The target is a phage transcriptional regulator.

Target sequence: MELFEVYDGKASVQAVRDFFMQDDPDHPRNYWRIKRRYEAMYSLGGYSGDVTGVRGSRGNYTEDKLLDGNVYERALKAIVRGLHGCTHQSQEILNARYLSPEDEREKVWHLSNRLGLTGGDRYQRADYQACYEFADAMDVIVPRYRVDEVIPQFLRKRNEKGTKQE

Starting minibinder sequence: MEEEFDEEEYEEMTKFLEELEEEFVAEAEEAFESGLISEEEFEKKFEKFFEEYYEFSEKLFDLYMDAEEDAQ

The predicted pose of the binder on its target:
């Protein structure tokens, strides 16, 4: 499913999969990192830099953490909003395979059975569609929530084919 | 031409996978119900089959998607 040949569907879907699946230092814009940062900032959220004032930079650091915590909270809300912009089948797939931690992920054949996606590559098509729907929904949500710092642009344009448009 | 051939082969492989799954399930269920294999053997057979099945179906889907991109 590609929208008017403007977007690279495979690259867009891969960007979504990377966001949920590659939790490592080379992929700092990652869903699980956002969750960990949110939880860390929550425990520091009420701290006003009442440390001694010995170093002013420590107070600035606390204020920077509060601002970062706001971005992580907004990011999680944006992801929920993007999920709810998908079709019901896609929401089931995203919840079961992408928003679930690895030890809680539903096995593909179980999910395929309960969603009626058995046979051939029906699950693969539905999984691809779910990731693309999420990429499409998030394209307008990420800037609206001002979370591009921590959530990448998922919709990838095809290579500029002879024109540079901006 | 090449787009039509790729689609026909894709559909043939899709039907092949569907038939393979149906045959496997029927055979595994019959073996279990007749006592030829235990419940543990049945579950292992299912997991092994579908692990390989979805690897194959994923590669088939990826090849189709790559062919569509190259044709553009």
């Amino acid at each position: 499913m590609e929208l008017f040949e403007v977007y690279d569907g495979k690259a867009s879907v891969q960007a979504v999969r990377d966001f949920f699946m590659q939790d490592d230092p080379d992929h700092p814009r990652n869903y699980w990192r956002i969750k960990r940062r949110y939880e860390a900032m929550y425990s520091l959220g009420g701290y006003s830099g009442d440390v001694t004032g010995v170093r002013g930079s420590r107070g600035n650091y606390t204020e920077d953490k509060l601002l970062d915590g706001n971005v992580y909270e907004r990011a999680l809300k944006a992801i929920v909003r993007g999920l709810h912009g998908c079709t019901h089948q896609s929401q089931e797939i995203l919840n079961a395979r992408y928003l679930s931690p690895e030890d809680e992920r539903e096995k593909v054949w179980h999910l395929s059975n309960r969603l009626g996606l058995t046979g051939g590559d029906r699950y693969q098509r539905a999984d691809y569609q779910a990731c693309y729907e999420f990429a499409d929904a998030m394209d307008v949500i990420v800037p609206r929530y001002r979370v591009d710092e921590v959530i990448p642009q998922f919709l990838r344009k095809r290579n500029e084919k002879g024109t540079k448009q901006e | 031409m090449e787009e039509e051939f790729d689609e026909e082969e894709y559909e043939e492989m899709t039907k092949f996978l569907e038939e393979l799954e149906e045959e496997f399930v029927a055979e595994a269920e019959e073996a279990f119900e007749s006592g030829l294999i235990s419940e543990e053997e049945f579950e292992k057979k299912f997991e092994k089959f579908f692990e390989e099945y979805y690897e194959f179906s994923e590669k088939l889907f990826d090849l189709y998607m790559d062919a569509e991109e190259d044709a553009q």

All structures and effects described here come from computation, and none has been measured in an experiment.

Problem: In round 1, what does p.Tyr10Asn do in the binder's first helix?

Solution: It underperforms in silico against the parent, the best design so far, and is dropped. Tyr10 hydrogen-bonds to target Asp121 and Arg125 and lies against that arginine. The variant cannot be placed reliably, so its contacts are unknown, but asparagine is probably too short to reach the same partners.

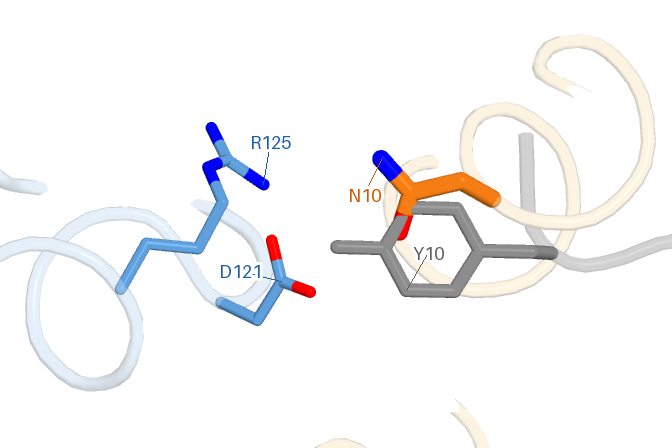
Binder p.Tyr10Asn is shown with the old side chain in gray, the new one in orange, and target Asp121 and Arg125 in blue. In every panel, a dashed line is a polar contact in that particular model; the text goes by what most predictions agree on, which may be fewer bonds.

Problem: Round 2 puts a hydrophobic residue at the same position. How does p.Tyr10Leu fare?

Solution: This replacement is expected to hurt badly, and Tyr10 stays. Again no dependable binding arrangement emerges. Leucine cannot hydrogen-bond through its side chain and has no flat ring, so it seems a poor match for the charged target pair Asp121 and Arg125.

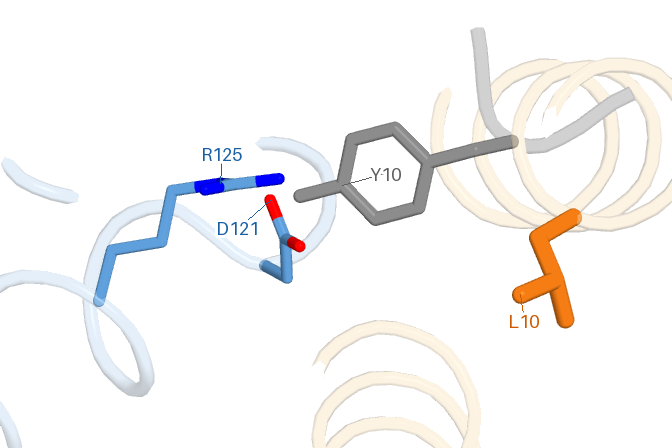
Binder p.Tyr10Leu is shown with target Asp121 and Arg125.

Problem: What happens in round 3, with p.Phe61Met in the second helix?

Solution: The variant performs about as well as the parent in silico and is not adopted. Phe61 rests against target Asp121, Gln124, Arg125 and Tyr128, and methionine touches the same residues. A long, flexible, nonpolar side chain apparently covers this patch as well as the ring does.

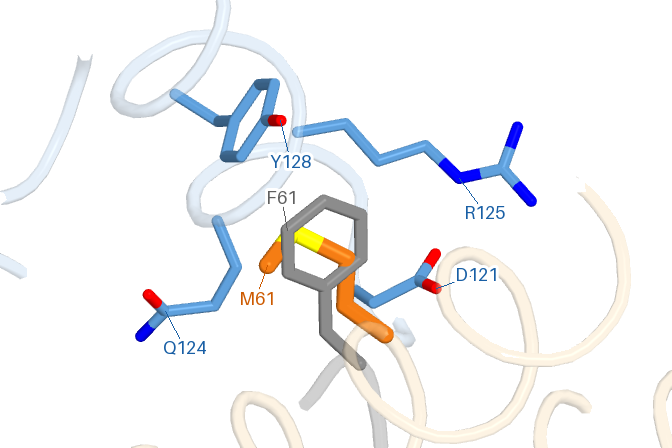
Binder p.Phe61Met is shown with target Asp121, Gln124, Arg125 and Tyr128.

Problem: What is the effect of p.Leu17Tyr, in the first helix, in round 4?

Solution: It underperforms severely in silico, so the parent keeps Leu17. The leucine sits against target Gly120, while the tyrosine variant yields no trustworthy complex. Glycine lets the binder come close to the target backbone, which may leave too little room for a tyrosine ring.

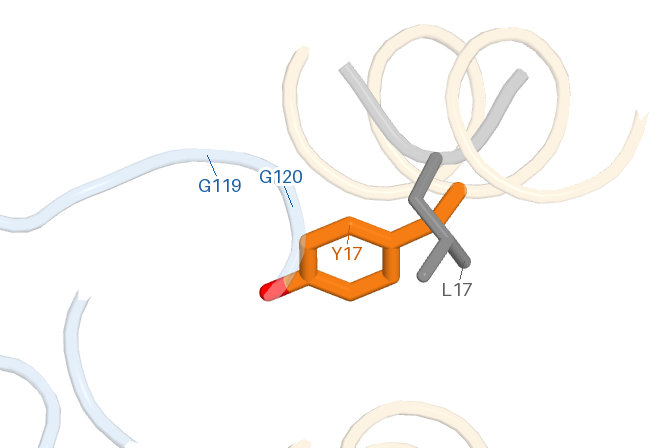
Binder p.Leu17Tyr is shown with target Gly119 and Gly120.

Problem: Round 5 returns to the second helix. What does p.Tyr54Met change?

Solution: It is expected to make little difference, and the parent stands. Tyr54 leans on target Val108 and Trp109 and hydrogen-bonds to Ser112. Methionine retains only the contact with Val108, which suggests that the tyrosine's other interactions bring little net benefit.

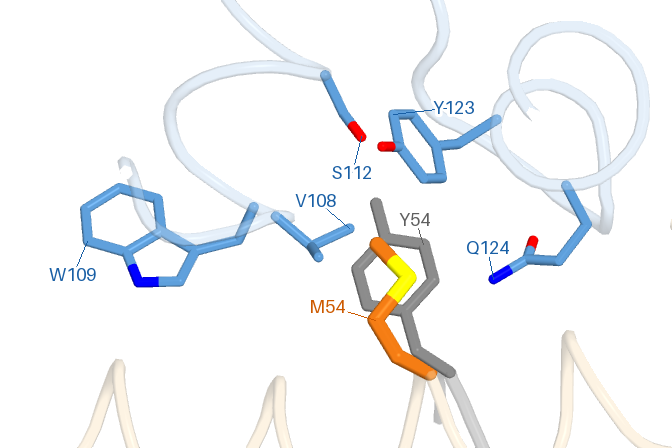
Binder p.Tyr54Met is shown with target Val108, Trp109 and Ser112 among its neighbors.

Problem: How does an acidic residue fare there, with p.Tyr54Glu in round 6?

Solution: The variant outperforms the parent in silico and takes its place. Like methionine, glutamate touches target Val108 and gives up the contacts with Trp109 and Ser112. Since the two have the same partner but different outcomes, contacts do not explain the gain. The negative charge may suit a region that includes target Lys107, though no salt bridge from Glu54 appears.

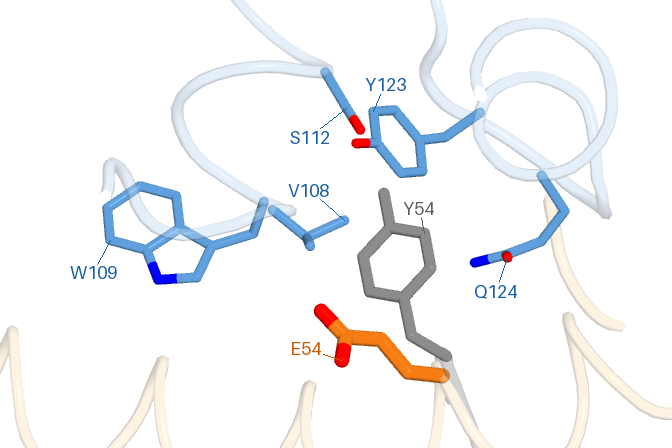
Binder p.Tyr54Glu is shown with target Val108, Trp109 and Ser112 among its neighbors.

Problem: Round 7 alters both helices. What comes of p.Tyr10Phe/p.Glu43Arg/p.Leu60Ala?

Solution: The combination is expected to hurt greatly and is discarded. In the parent, Tyr10 hydrogen-bonds to target Asp121 and Arg125, Glu43 grazes Trp109, and Leu60 covers Gly120 and Asp121. The variant's placement is too uncertain to read. It removes a hydroxyl, reverses a charge and shrinks a hydrophobic side chain, and any of these could contribute.

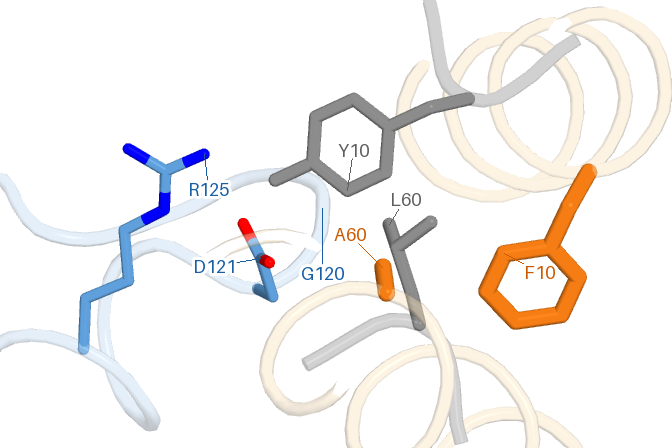
Binder p.Tyr10Phe/p.Leu60Ala is shown with target Gly120, Asp121 and Arg125, the variant laid onto the parent's pose.

Problem: In round 8, how does a polar ring compare, through p.Phe61His?

Solution: Histidine underperforms in silico, and Phe61 remains. His61 still touches target Asp121, Gln124 and Arg125 and adds a hydrogen bond to Asp121, but it no longer reaches Tyr128. Binder Leu60 also loses touch with target Gly120. The new bond apparently does not make up for the reduced nonpolar coverage.

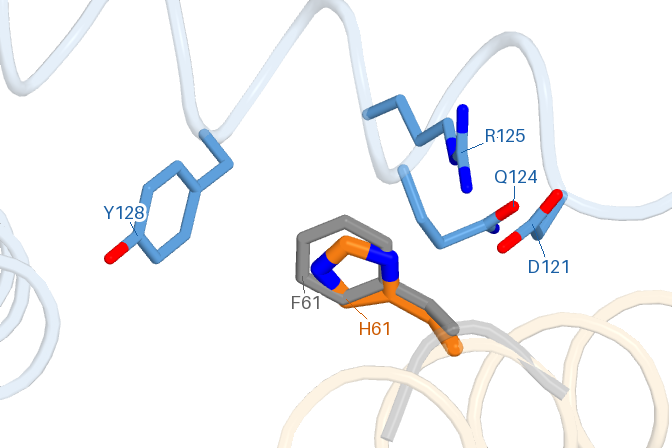
Binder p.Phe61His is shown with target Asp121, Gln124, Arg125 and Tyr128.

Problem: Round 9 shortens an acidic side chain in the second helix. What does p.Glu47Asp do?

Solution: It is expected to help, and this variant becomes the parent. Glu47 forms a salt bridge with target Lys107. Aspartate preserves it, nestles against the lysine and hydrogen-bonds to target Trp109, while binder Glu43 now settles against that tryptophan. The shorter side chain seems to put the carboxylate where it can serve both target residues.

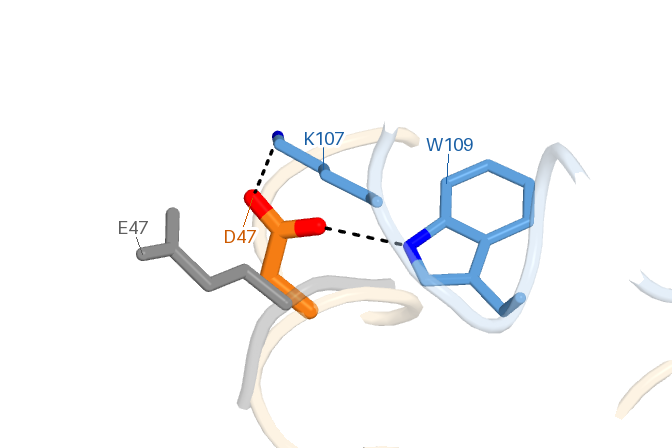
Binder p.Glu47Asp is shown with target Lys107 and Trp109.

Problem: What does p.Thr14Asn, in the first helix, bring in round 10?

Solution: The variant is level with the parent in silico and is not kept. Thr14 has no lasting target contact, whereas asparagine hydrogen-bonds to both the backbone and side chain of target Asp121. Binder Glu54 gains a bond to the target's Trp109 backbone, and binder Ser57 meets Asp121.

However, Ser57 loses its bond to the target's Gly120 backbone, and binder Leu60 leaves Gly120 and Asp121. Binder Glu69 also comes near the similarly charged target Asp8. Gains and losses appear to cancel.

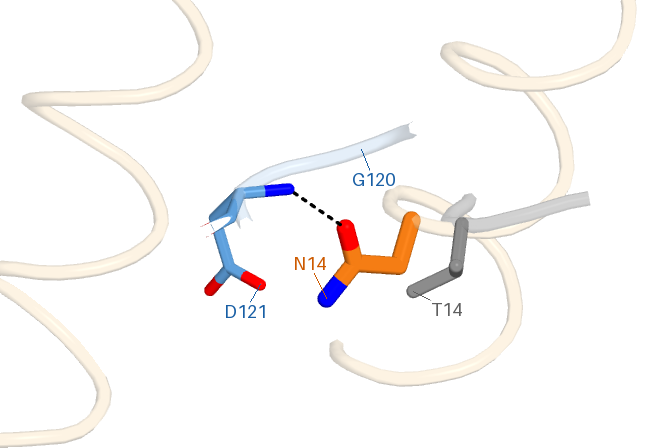
Binder p.Thr14Asn is shown with target Gly120 and Asp121.

Problem: Round 11 tests p.Val25Phe, further along the first helix. What follows?

Solution: This replacement is expected to hurt and is set aside. Neither valine nor phenylalanine touches the target consistently here, so the contacts offer no explanation. The larger ring might disturb the binder's own packing.

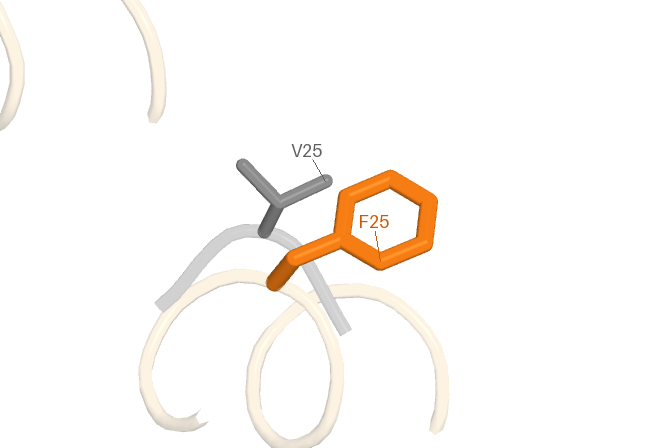
Binder p.Val25Phe is shown, with no target residue close enough to be drawn.

Problem: How does p.Tyr10Phe/p.Phe46Leu/p.Phe61Leu perform in round 12?

Solution: It underperforms by a wide margin in silico, leaving the parent unchanged. Tyr10 normally bonds to target Asp121 and Arg125, Phe46 lies on Trp109, and Phe61 spans Asp121, Gln124, Arg125 and Tyr128. No reliable complex is predicted for the variant. Losing the hydroxyl is a plausible cause, but its effect cannot be separated from that of the two lost rings.

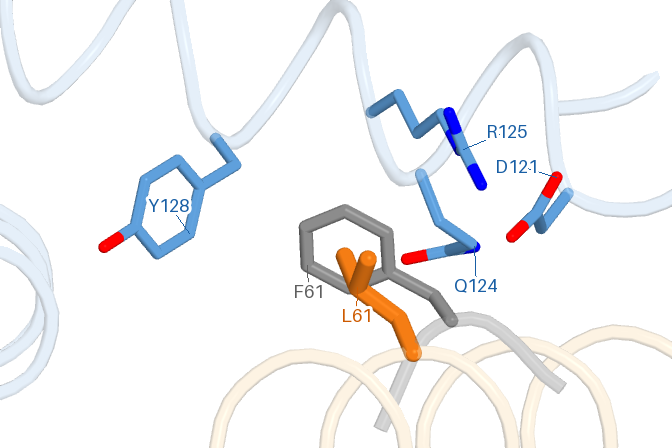
The binder's p.Phe61Leu replacement is shown with target Asp121, Gln124, Arg125 and Tyr128.

Problem: Round 13 groups replacements in the first helix. What is the result of p.Met13Leu/p.Thr14Asn/p.Val25Phe?

Solution: Together they are expected to hurt, and none is carried forward. None of the original residues holds a steady target contact, and neither does Leu13. Asn14 bonds to the backbone of target Asp121, and Phe25 just brushes target Asn113. Binder Ser57 and Leu60 lose the same contacts as in round 10. Phe25 is a reasonable suspect because it underperforms alone, though Leu13 is untested alone.

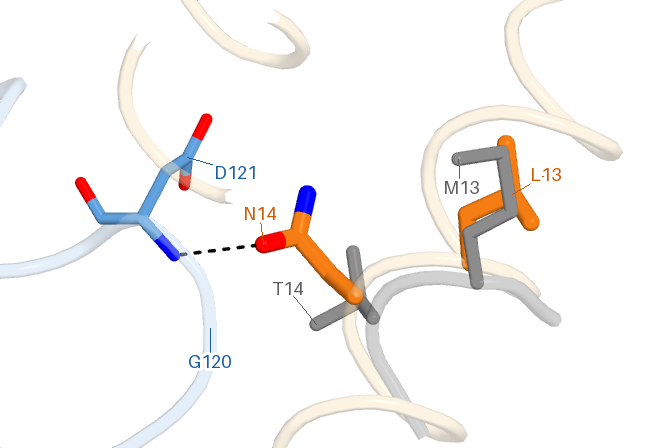
Binder p.Met13Leu/p.Thr14Asn is shown with target Gly120 and Asp121.

Problem: What does a charge reversal near the binder's N-terminus, p.Glu3Lys, do in round 14?

Solution: No appreciable change is expected, and Glu3 is retained. This loop position makes no persistent contact with the target as either glutamate or lysine, which probably explains why its charge matters so little.

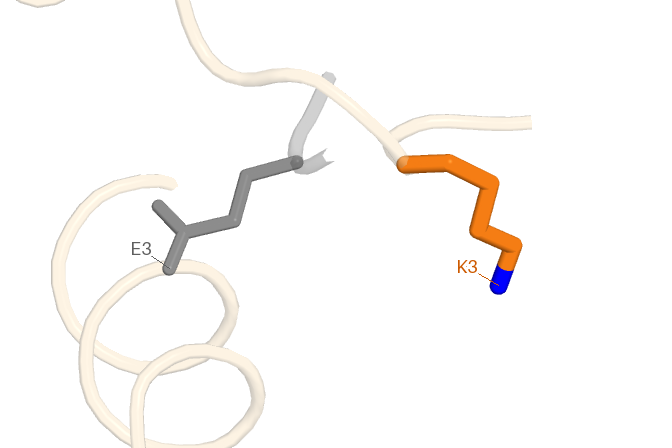
Binder p.Glu3Lys is shown with the old binder laid onto the new pose and no target residue near enough to draw.

Problem: In round 15, what is the effect of p.Phe61Gln?

Solution: Glutamine underperforms heavily in silico and is rejected. It touches target Gln124 and Arg125 and hydrogen-bonds to the Gln124 backbone, but loses phenylalanine's contacts with Asp121 and Tyr128. Methionine is similar in length and is tolerated, so polarity is the likely difficulty. As with histidine, an added hydrogen bond accompanies a poorer result.

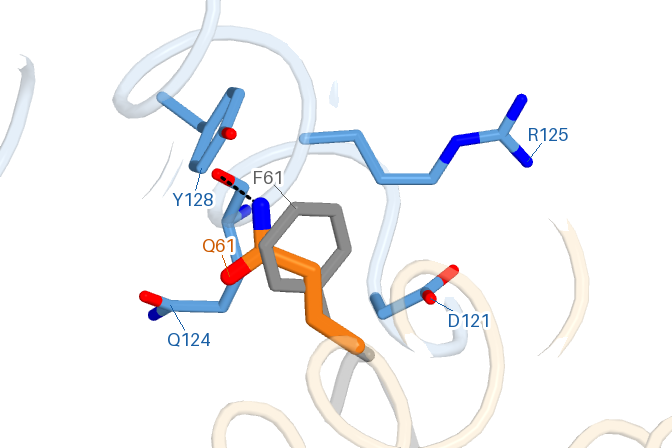
Binder p.Phe61Gln is shown with target Asp121, Gln124, Arg125 and Tyr128.

Problem: What does round 16 yield with p.Thr14Asn/p.Val25Phe/p.Lys44Arg?

Solution: This set is expected to hurt, so the parent stays. Asn14 again finds the backbone of target Asp121, while positions 25 and 44 have no regular target partner before or after. Binder Glu54 gains its bond to the target's Trp109 backbone, but the Ser57 and Leu60 losses recur, and binder Glu69 approaches target Asp8. The outcome again fits a cost from Phe25 without establishing one.

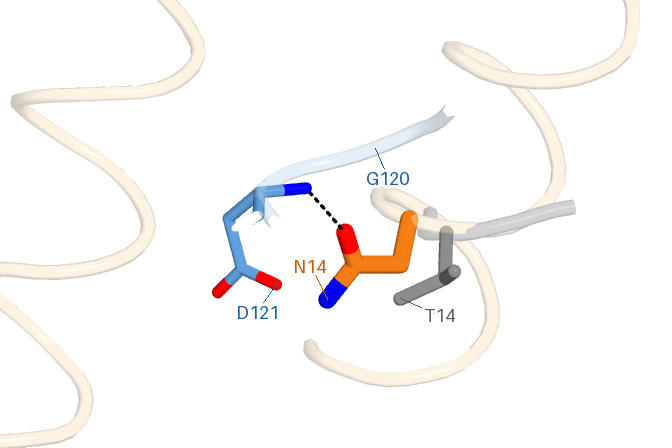
The binder's p.Thr14Asn replacement is shown with target Gly120 and Asp121.

Problem: Round 17 changes neighbors in the second helix. How does p.Leu60Tyr/p.Phe61Asn/p.Tyr64Trp fare?

Solution: It underperforms sharply in silico and is abandoned. In the parent, Leu60 contacts target Gly120 and Asp121, Phe61 covers the patch from Asp121 to Tyr128, and Tyr64 rests on Arg125. The variant has no convincing placement. A polar residue at 61 fits the earlier setbacks, but the bulkier residues at 60 and 64 could also crowd the interface.

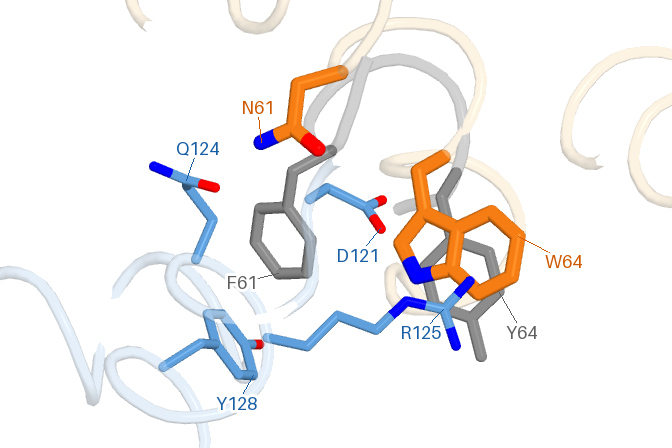
Binder p.Phe61Asn/p.Tyr64Trp is shown with target Asp121, Gln124, Arg125 and Tyr128, the variant laid onto the parent's pose.

Problem: In round 18, what comes of p.Thr14Asn/p.Phe42Tyr/p.Met65Leu?

Solution: The combination outperforms the parent in silico and is adopted. Asn14 bonds to the backbone of target Asp121. Position 42, in the second helix, has no steady target contact with either ring, and Leu65 lies against target Lys10 and Tyr128 just as methionine does. Binder Ser57 trades its bond to the target's Gly120 backbone for contact with Asp121, and binder Leu60 leaves both residues.

Asn14 is neutral alone, so the gain may come from the other replacements or from their interplay. The contacts do not settle which.

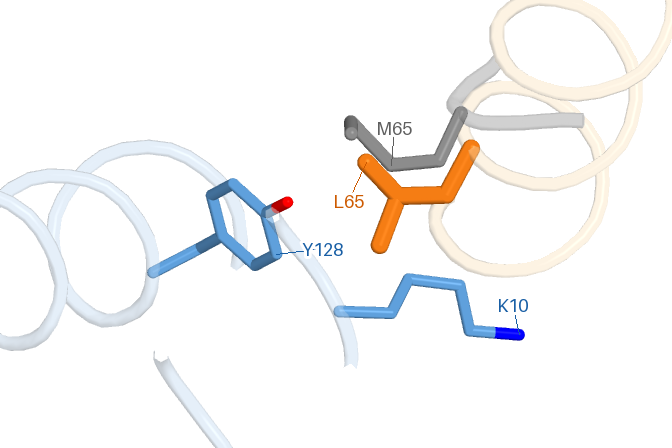
The binder's p.Met65Leu replacement is shown with target Lys10 and Tyr128.

The best design overall carries p.Thr14Asn/p.Phe42Tyr/p.Glu47Asp/p.Tyr54Glu/p.Met65Leu. It far outperforms the starting design in silico, and its interface is predicted with confidence.

Final sequence: MEEEFDEEEYEEMNKFLEELEEEFVAEAEEAFESGLISEEEYEKKFDKFFEEYEEFSEKLFDLYLDAEEDAQ

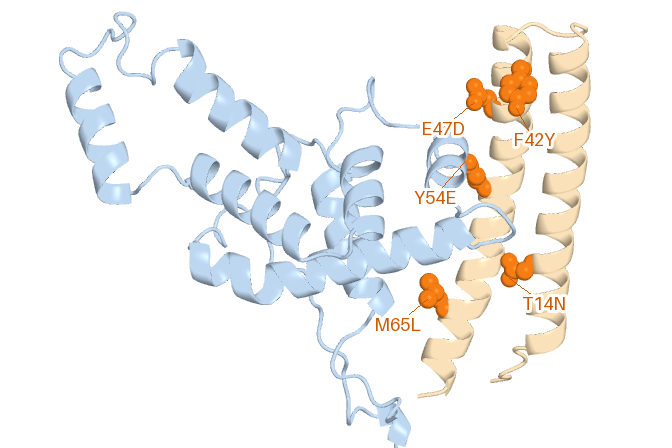
The final complex is shown with the target in pale blue, the binder in pale orange, and side chains that differ from the start as orange spheres.

The predictions favor a binder that engages target Asp121 and Arg125 with tyrosine at position 10 and covers the patch extending to Tyr128 with phenylalanine or methionine at 61. Binder Tyr64 and Leu65 flank this patch, and binder Asp66 forms a salt bridge with target Lys10. At the target's Gly119 and Gly120 loop, leucine suits binder position 17, while binder Glu21 and Tyr53 hydrogen-bond to the backbone.

Around target Lys107, Val108 and Trp109, the predictions favor aspartate at binder position 47 and glutamate at 54, which in the final model bonds to the Trp109 backbone. Binder Phe46 and Phe50 lie against the tryptophan, and binder Glu43 also pairs with the lysine.

The changes to avoid, by these predictions, are replacing Tyr10, putting tyrosine at 17 or phenylalanine at 25, and making position 61 polar, even when that adds a hydrogen bond.